The target is a HicA family toxin of a type II toxin-antitoxin system, from an unclassified Planctomycetota organism.

Target sequence: MAERVPFGLVLELLESHGWRLQRIVQPYRIFTKGRELPILIPVEDKMVSTVYVDKIERILRTEGESE

Starting nanobody, numbered sequentially along the chain: EVQLVESGGGLVQPGGSLRLSCAASGRTSSIKIYAWFRQAPGQEREFVAGILTSGDYPLYADSVRGRFTNSRDNSKNTLYLQMNSLRAEDTAVYYCAAVRNPGVFLKHLLEDVDYWGQGTLVTVSS

Predicted starting complex, target first:
Amino acid sequence: MAERVPFGLVLELLESHGWRLQRIVQPYRIFTKGRELPILIPVEDKMVSTVYVDKIERILRTEGESE
Amino acid sequence: EVQLVESGGGLVQPGGSLRLSCAASGRTSSIKIYAWFRQAPGQEREFVAGILTSGDYPLYADSVRGRFTNSRDNSKNTLYLQMNSLRAEDTAVYYCAAVRNPGVFLKHLLEDVDYWGQGTLVTVSS
Repeated sequence: MAERVPFGLVLELLESHGWRLQRIVQPYRIFTKGRELPILIPVEDKMVSTVYVDKIERILRTEGESE
Repeated sequence: EVQLVESGGGLVQPGGSLRLSCAASGRTSSIKIYAWFRQAPGQEREFVAGILTSGDYPLYADSVRGRFTNSRDNSKNTLYLQMNSLRAEDTAVYYCAAVRNPGVFLKHLLEDVDYWGQGTLVTVSS
């Protein structure tokens, strides 16, 4: 079944690509970067489903986000 | 199972204002995001504004930030889009949309839409 990872790892990943935690609107942690549309991360028990993590990693890698 | 009915479109001069409404009915408890999309002729539908239902938290495309305001009434059954300082490039059919399971990246929200309204035309022209 789907595994989960600690939100702290997702936070580090997003921060390394220039995203900043802007707000918490349960269950979402909302990240912003400049004028980009936000990223909405569902968090449960301080964990994030690997389904979302895989999407994040794939998109961040393929878009070649600098910084 | 969810019905969305937009209203409030019309003809307006540049710099003018319009207020769009979207009446939601049916099995709305599962909706996590209500959004407005727009489509100009020959273009794909694009995200304009949204609202997270859990905290009534508004979300905006950069092109409309500061000019448009998205909100819900106290019953949470009607969504409003107040459009100020309208420009010719705002001319489009505006669609209300409902999303049950939004993905992570809001820029891809179009792919997650479960229910659409019929659309309401906004024309900004001298």

All structures and outcomes here are model predictions, and none has been checked by experiment.

The first round changed the binder's leucine 59 to isoleucine and lysine 107 to arginine, for a predicted gain. In CDR2, Ile59 settled against the target's Pro38, which leucine had only grazed. In CDR3, Arg107 kept the salt bridge to the target's Glu63. Either swap could have been responsible, and the pair became the incumbent.

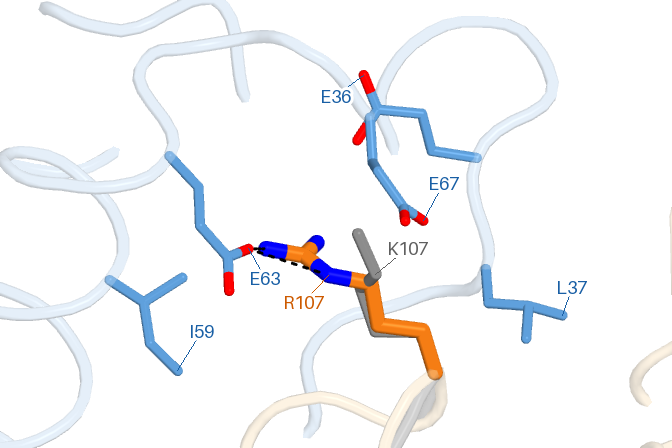
Lysine 107 to arginine near the target's Glu36, Leu37 and Glu63, with the old side chain gray, the new one orange and target residues blue. In every panel, a dashed line is a polar contact in that particular model; the text goes by what most predictions agree on, which may be fewer bonds.

Round two changed isoleucine 33 to phenylalanine, phenylalanine 105 to valine and leucine 106 to valine, and was expected to hurt badly. Binder Phe33 reached the target's Leu40, but Val105 lost the ring's contacts with target Ile39 and Ile56. The backbone hydrogen bond from position 106 to target Pro38 disappeared, as did Arg107's salt bridge. Shrinking a large hydrophobic anchor was a plausible cause, though not an isolated one.

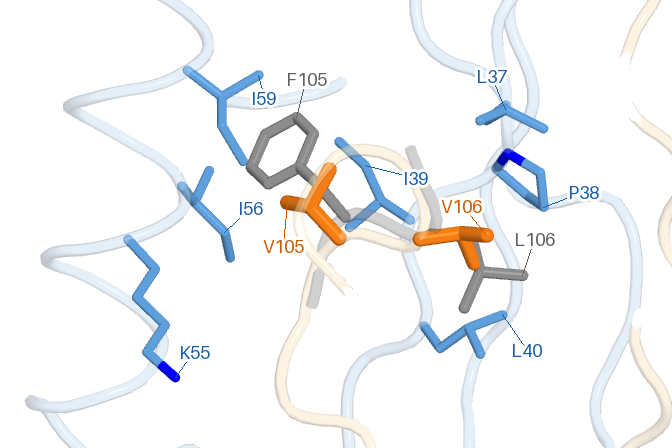
Phenylalanine 105 to valine and leucine 106 to valine, beside target residues 37 to 40, Ile56 and Ile59.

In round three, lysine 32 to aspartate, isoleucine 33 to leucine and leucine 106 to isoleucine together made binding more likely, by the model. Asp32 in CDR1 formed a hydrogen bond with the target's Tyr28, which lysine had hardly met, while Leu33 stayed at the margin. Ile106 added target Leu37 to its contacts with Pro38 and Leu40, keeping the backbone bond. All three swaps were carried forward.

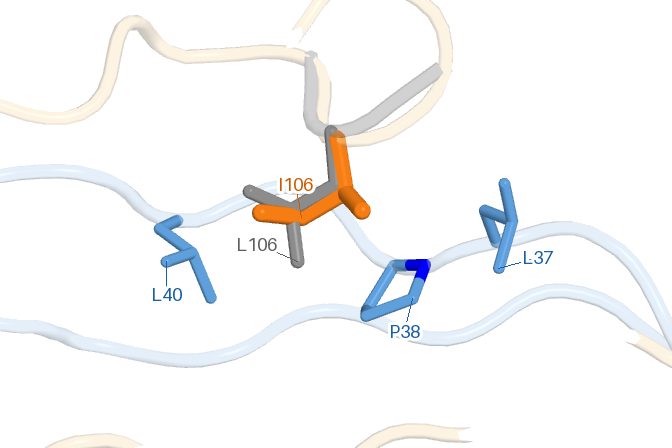
Leucine 106 to isoleucine, with the target's Leu37, Pro38 and Leu40.

Round four, serine 54 to arginine with tyrosine 57 to aspartate, left the prediction about level. Asp57 gained a salt bridge to the target's Arg23 but gave up tyrosine's contact with Ile30. Arg54 lay against target Pro27 and lost serine's hydrogen bond to the Gln26 backbone. These trades may have cancelled, and the incumbent stayed.

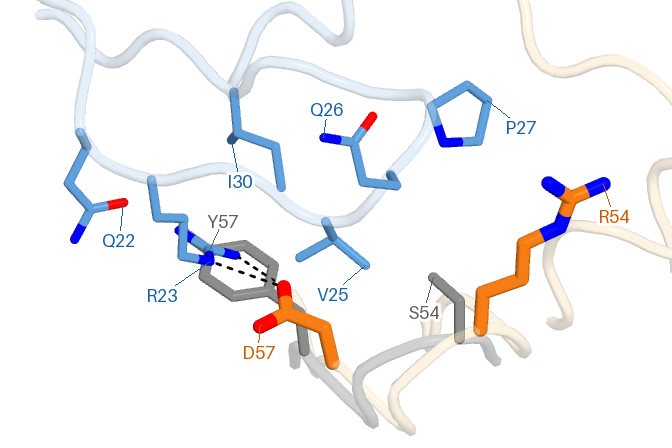
Serine 54 to arginine and tyrosine 57 to aspartate, near the target's Arg23, Gln26, Pro27 and Ile30.

Round five changed proline 102 to tyrosine, which was predicted to destabilize the complex severely. Tyrosine touched the same target residues, Tyr28 and Leu40, but binder Asp32 lost its hydrogen bond and Val104 slipped away from target Ile39 and Ile41. Proline restricts the backbone, so it probably held CDR3 in a shape that suited its neighbors.

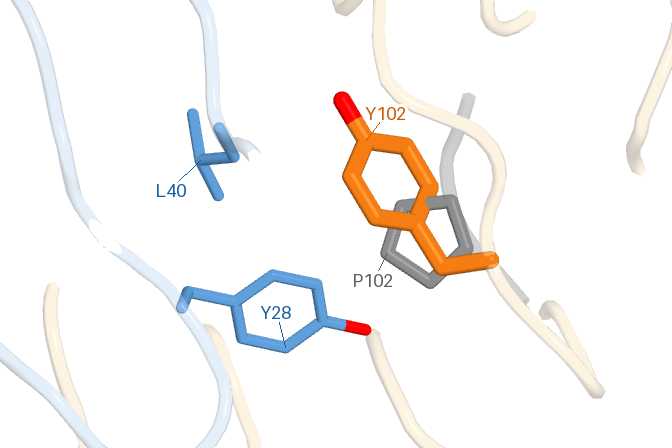
Proline 102 to tyrosine, beside the target's Tyr28 and Leu40.

Tyrosine 34 to phenylalanine, asparagine 101 to lysine and proline 102 to leucine brought a large predicted loss in round six. Position 34 had no lasting target contact either way, and Lys101 only brushed the target's Tyr52. Leu102 kept target Tyr28 but let go of Leu40. This fitted a need for proline, although the other swaps may have contributed.

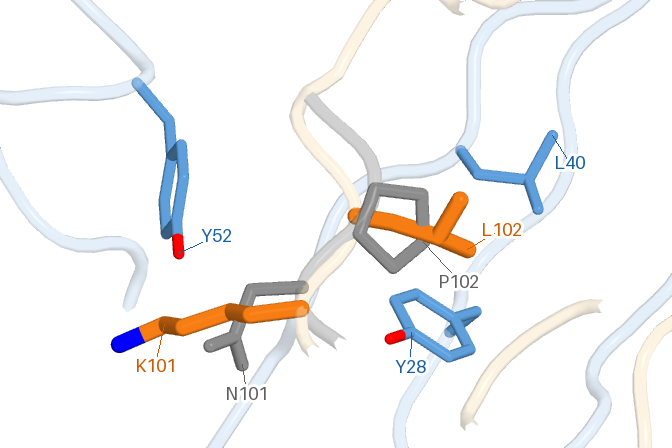
Asparagine 101 to lysine and proline 102 to leucine, with the target's Tyr28, Leu40 and Tyr52.

Round seven returned isoleucine 106 to leucine, and this was expected to hurt. The backbone bond to the target's Pro38 survived, but both position 106 and Arg107 lost touch with target Leu37. The two side chains are isomers, so shape evidently mattered. Isoleucine branches at the beta carbon, which favors the extended backbone used to pair with a target strand.

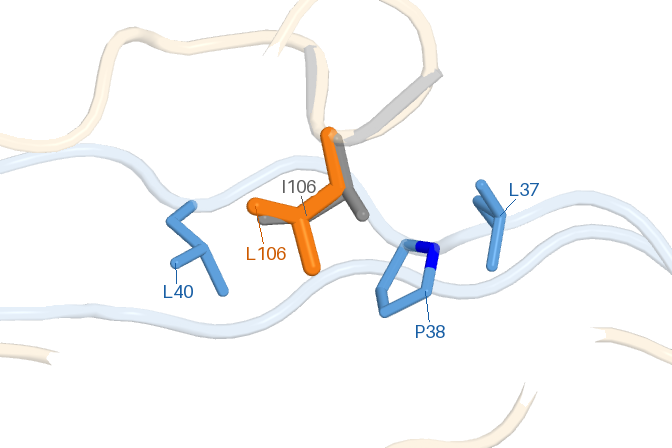
Isoleucine 106 to leucine, against the target's Leu37, Pro38 and Leu40.

Round eight changed valine 104 to glycine, which was predicted to stabilize the complex. Valine's contacts with the target's Ile39, Ile41, Tyr52 and Ile56 vanished, while the backbone hydrogen bond to Leu40 remained. In exchange, binder Phe105 reached target Trp19, His108 met target Ile59, and Asp112 formed a salt bridge with target Lys55. Removing the side chain apparently let the rest of the loop seat better. This design became the incumbent.

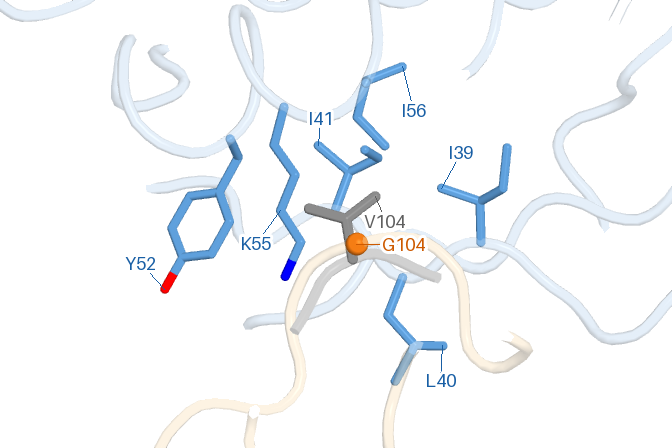
Valine 104 to glycine, among the target's Ile39, Leu40, Ile41, Tyr52 and Ile56.

Glycine 104 to isoleucine, in round nine, made the nanobody less likely to bind, by the model. Isoleucine touched everything valine had, plus the target's Pro42. Yet binder Phe105 lost target Trp19, and His108 lost a hydrogen bond to target Glu63. Extra contacts at one position seemed to cost the loop its fit elsewhere.

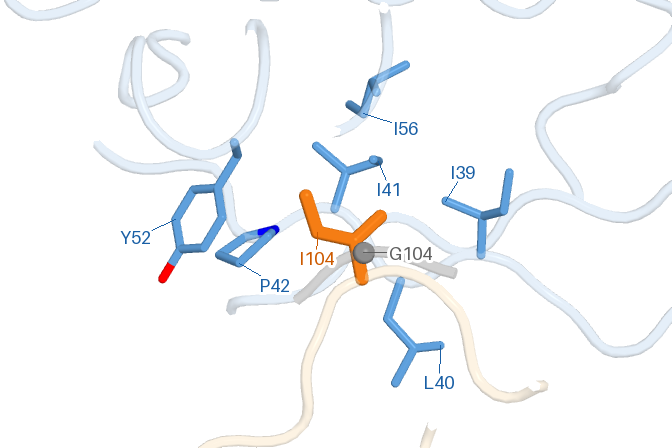
Glycine 104 to isoleucine, with target residues 39 to 42, Tyr52 and Ile56.

Round ten changed isoleucine 106 to valine, with essentially no predicted effect. Valine preserved the contacts with the target's Leu37, Pro38 and Leu40, along with the backbone bond. It is also beta-branched, supporting the idea that branching mattered more than size here. The incumbent kept isoleucine.

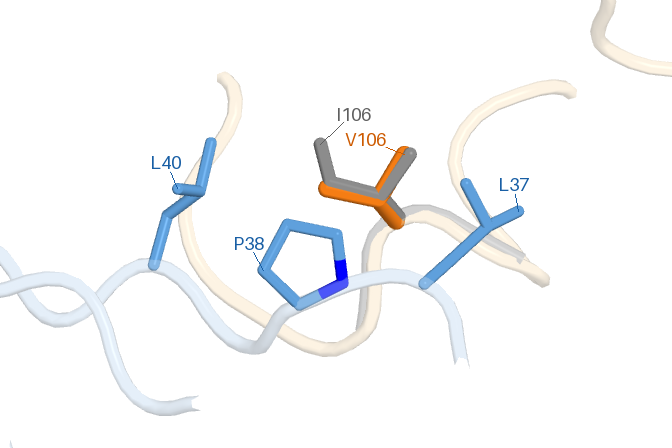
Isoleucine 106 to valine, next to the target's Leu37, Pro38 and Leu40.

Round eleven restored aspartate 32 to lysine, glycine 104 to valine and isoleucine 106 to leucine, for a predicted loss. The hydrogen bond to the target's Tyr28 went, as did position 106's contact with target Leu37 and Phe105's with target Trp19. The swaps at 104 and 106 agreed with earlier single changes, so the result said little about Asp32 itself.

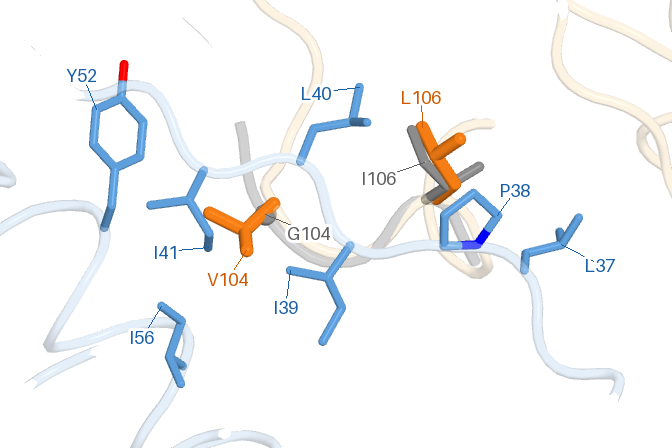
Glycine 104 to valine and isoleucine 106 to leucine, along target residues 37 to 41, Tyr52 and Ile56.

In round twelve, glycine 55 to leucine was expected neither to help nor to hurt. Leucine rested on the target's Val25, which glycine had scarcely reached. Binder Leu52 and Tyr57 already touched that valine, so further cover may have added little. The swap was not kept.

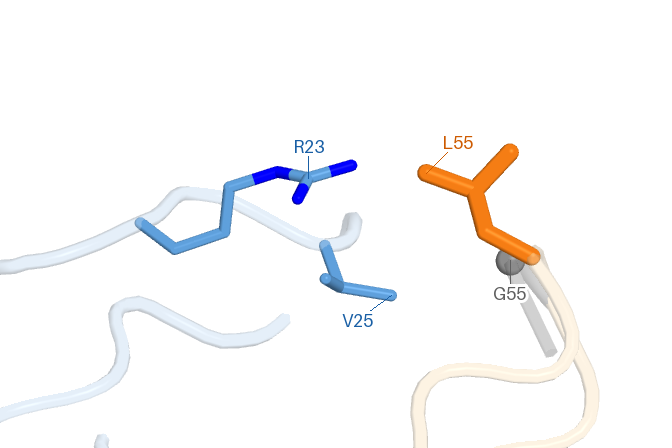
Glycine 55 to leucine, near the target's Arg23 and Val25.

Round thirteen combined asparagine 101 to lysine, glycine 104 to isoleucine and isoleucine 106 to leucine, and made binding far less likely, by the model. Lys101 stayed peripheral, while Leu106 lost the target's Leu37 and the backbone bond to Pro38. Binder Phe105 withdrew from target Trp19 and Leu60, and Arg107 from target Glu36. Two individually unfavorable swaps probably compounded, with lysine's share unknown.

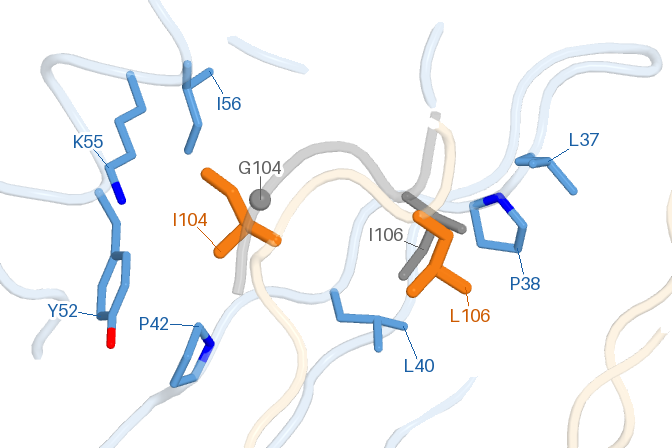
Glycine 104 to isoleucine and isoleucine 106 to leucine, with the target's Leu37, Pro38, Leu40, Tyr52 and Ile56.

Serine 54 to leucine, proline 102 to serine and glycine 104 to leucine were predicted to destabilize the complex greatly in round fourteen. Leu54 could not make serine's hydrogen bond to the target's Gln26. Ser102 traded proline's nonpolar contacts for a backbone hydrogen bond to target Tyr28, and Leu104 leaned on Tyr28 and Leu40. Binder Phe105 shifted from target Trp19 and Leu60 toward Tyr52 and Lys55, suggesting a displaced loop.

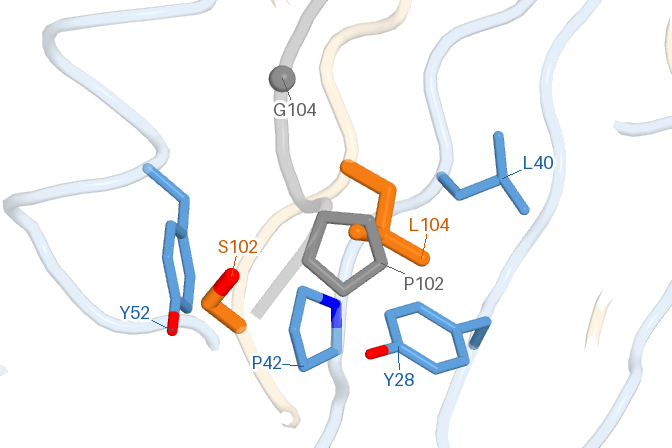
Proline 102 to serine and glycine 104 to leucine, with the old binder laid onto the new pose, near the target's Tyr28, Leu40, Pro42 and Tyr52.

Round fifteen changed tyrosine 57 to tryptophan, and the prediction barely moved. Both rings lay against the target's Arg23, Val25 and Ile30. The larger one found no new partner, and tyrosine stayed.

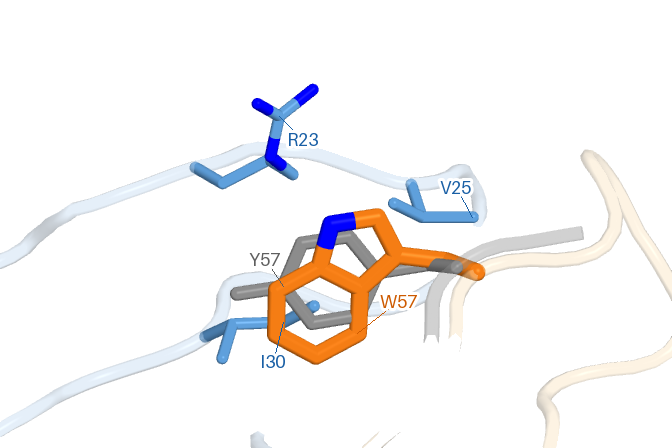
Tyrosine 57 to tryptophan, over the target's Arg23, Val25 and Ile30.

Isoleucine 106 to alanine, in round sixteen, was expected to hurt. Alanine kept the backbone bond but lost the side-chain contacts with the target's Leu37, Pro38 and Leu40, touching target Ile59 instead. Binder Phe105 moved toward Pro38 and Leu40, abandoning target Trp19, Ile39 and Ile56. A lone methyl group seemed too small to keep this stretch in place.

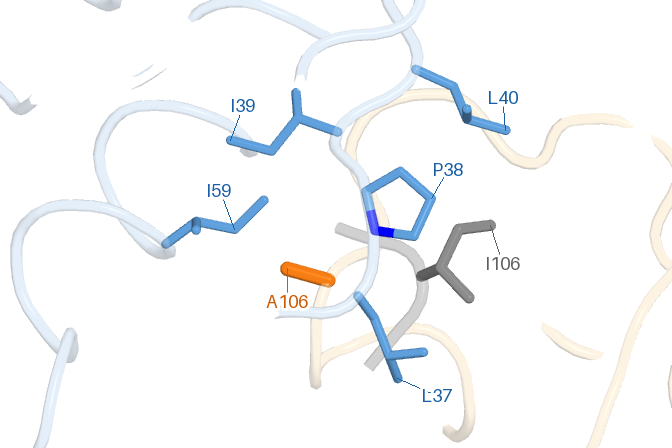
Isoleucine 106 to alanine, with target residues 37 to 40 and Ile59.

Round seventeen changed isoleucine 59 to serine and asparagine 101 to isoleucine, giving a predicted loss. Ser59 still touched the target's Pro38 and Ile101 gained contact with target Tyr52, while binder Tyr57 lost target Val25. Serine offers proline less nonpolar surface, but the contacts did not clearly explain the result.

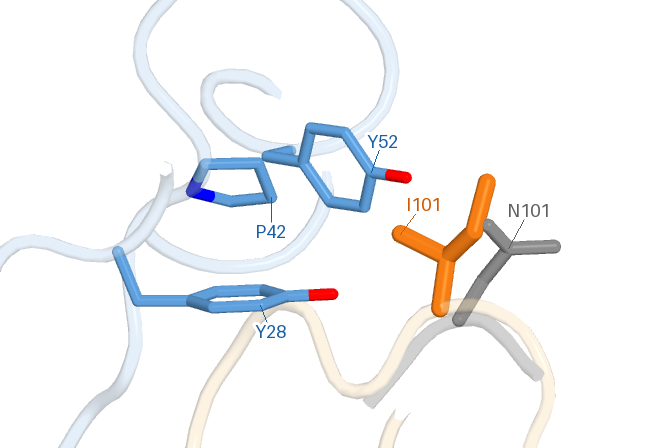
Asparagine 101 to isoleucine, near the target's Tyr28, Pro42 and Tyr52.

Round eighteen, aspartate 32 to asparagine with serine 54 to asparagine, was predicted to be roughly neutral. Asn54 maintained the hydrogen bond to the target's Gln26 backbone, whereas Asn32 lost the one to Tyr28, hinting that this bond was dispensable. The incumbent stood.

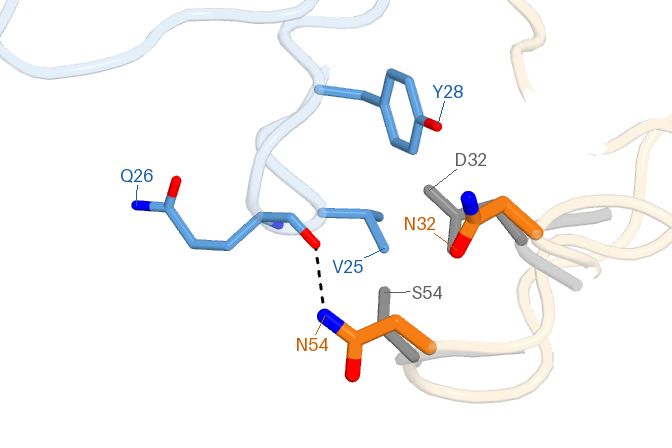
Aspartate 32 to asparagine and serine 54 to asparagine, beside the target's Val25, Gln26 and Tyr28.

The best design overall came from round eight and carried Asp32, Leu33, Ile59, Gly104, Ile106 and Arg107. By the model, it was far more likely to bind than the starting nanobody, and its interface was predicted with confidence.

Final sequence: EVQLVESGGGLVQPGGSLRLSCAASGRTSSIDLYAWFRQAPGQEREFVAGILTSGDYPIYADSVRGRFTNSRDNSKNTLYLQMNSLRAEDTAVYYCAAVRNPGGFIRHLLEDVDYWGQGTLVTVSS

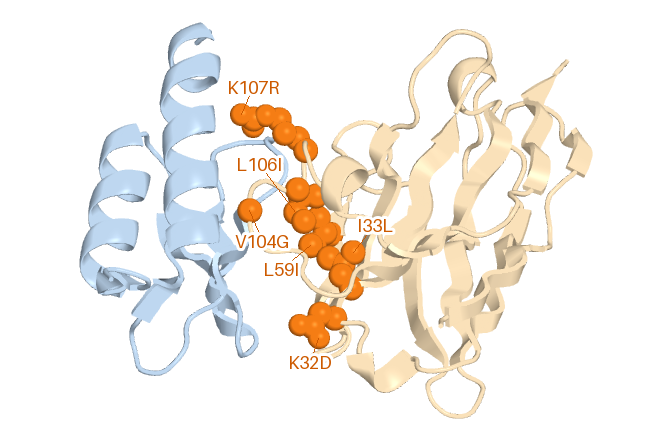
The whole final complex, with the target pale blue, the binder pale orange and side chains that differ from the start as orange spheres.

The predictions favored a CDR3 whose backbone paired with the target's Pro38 and Leu40. They preferred proline at binder position 102, glycine at 104, and a beta-branched isoleucine or valine at 106. The best design also set Phe105 into the hydrophobic patch of target Trp19, Ile39, Ile56, Ile59 and Leu60, though that ring was never tested alone. Around this core, binder Arg107 paired with target Glu36 and Glu63, Asp112 with Lys55, and framework Asp62 with Arg35. The CDR2 positions 54, 55 and 57 were more tolerant, but extra bulk there brought no predicted benefit. The changes to avoid were replacing Pro102, filling position 104, and putting leucine or alanine at 106, especially in combination.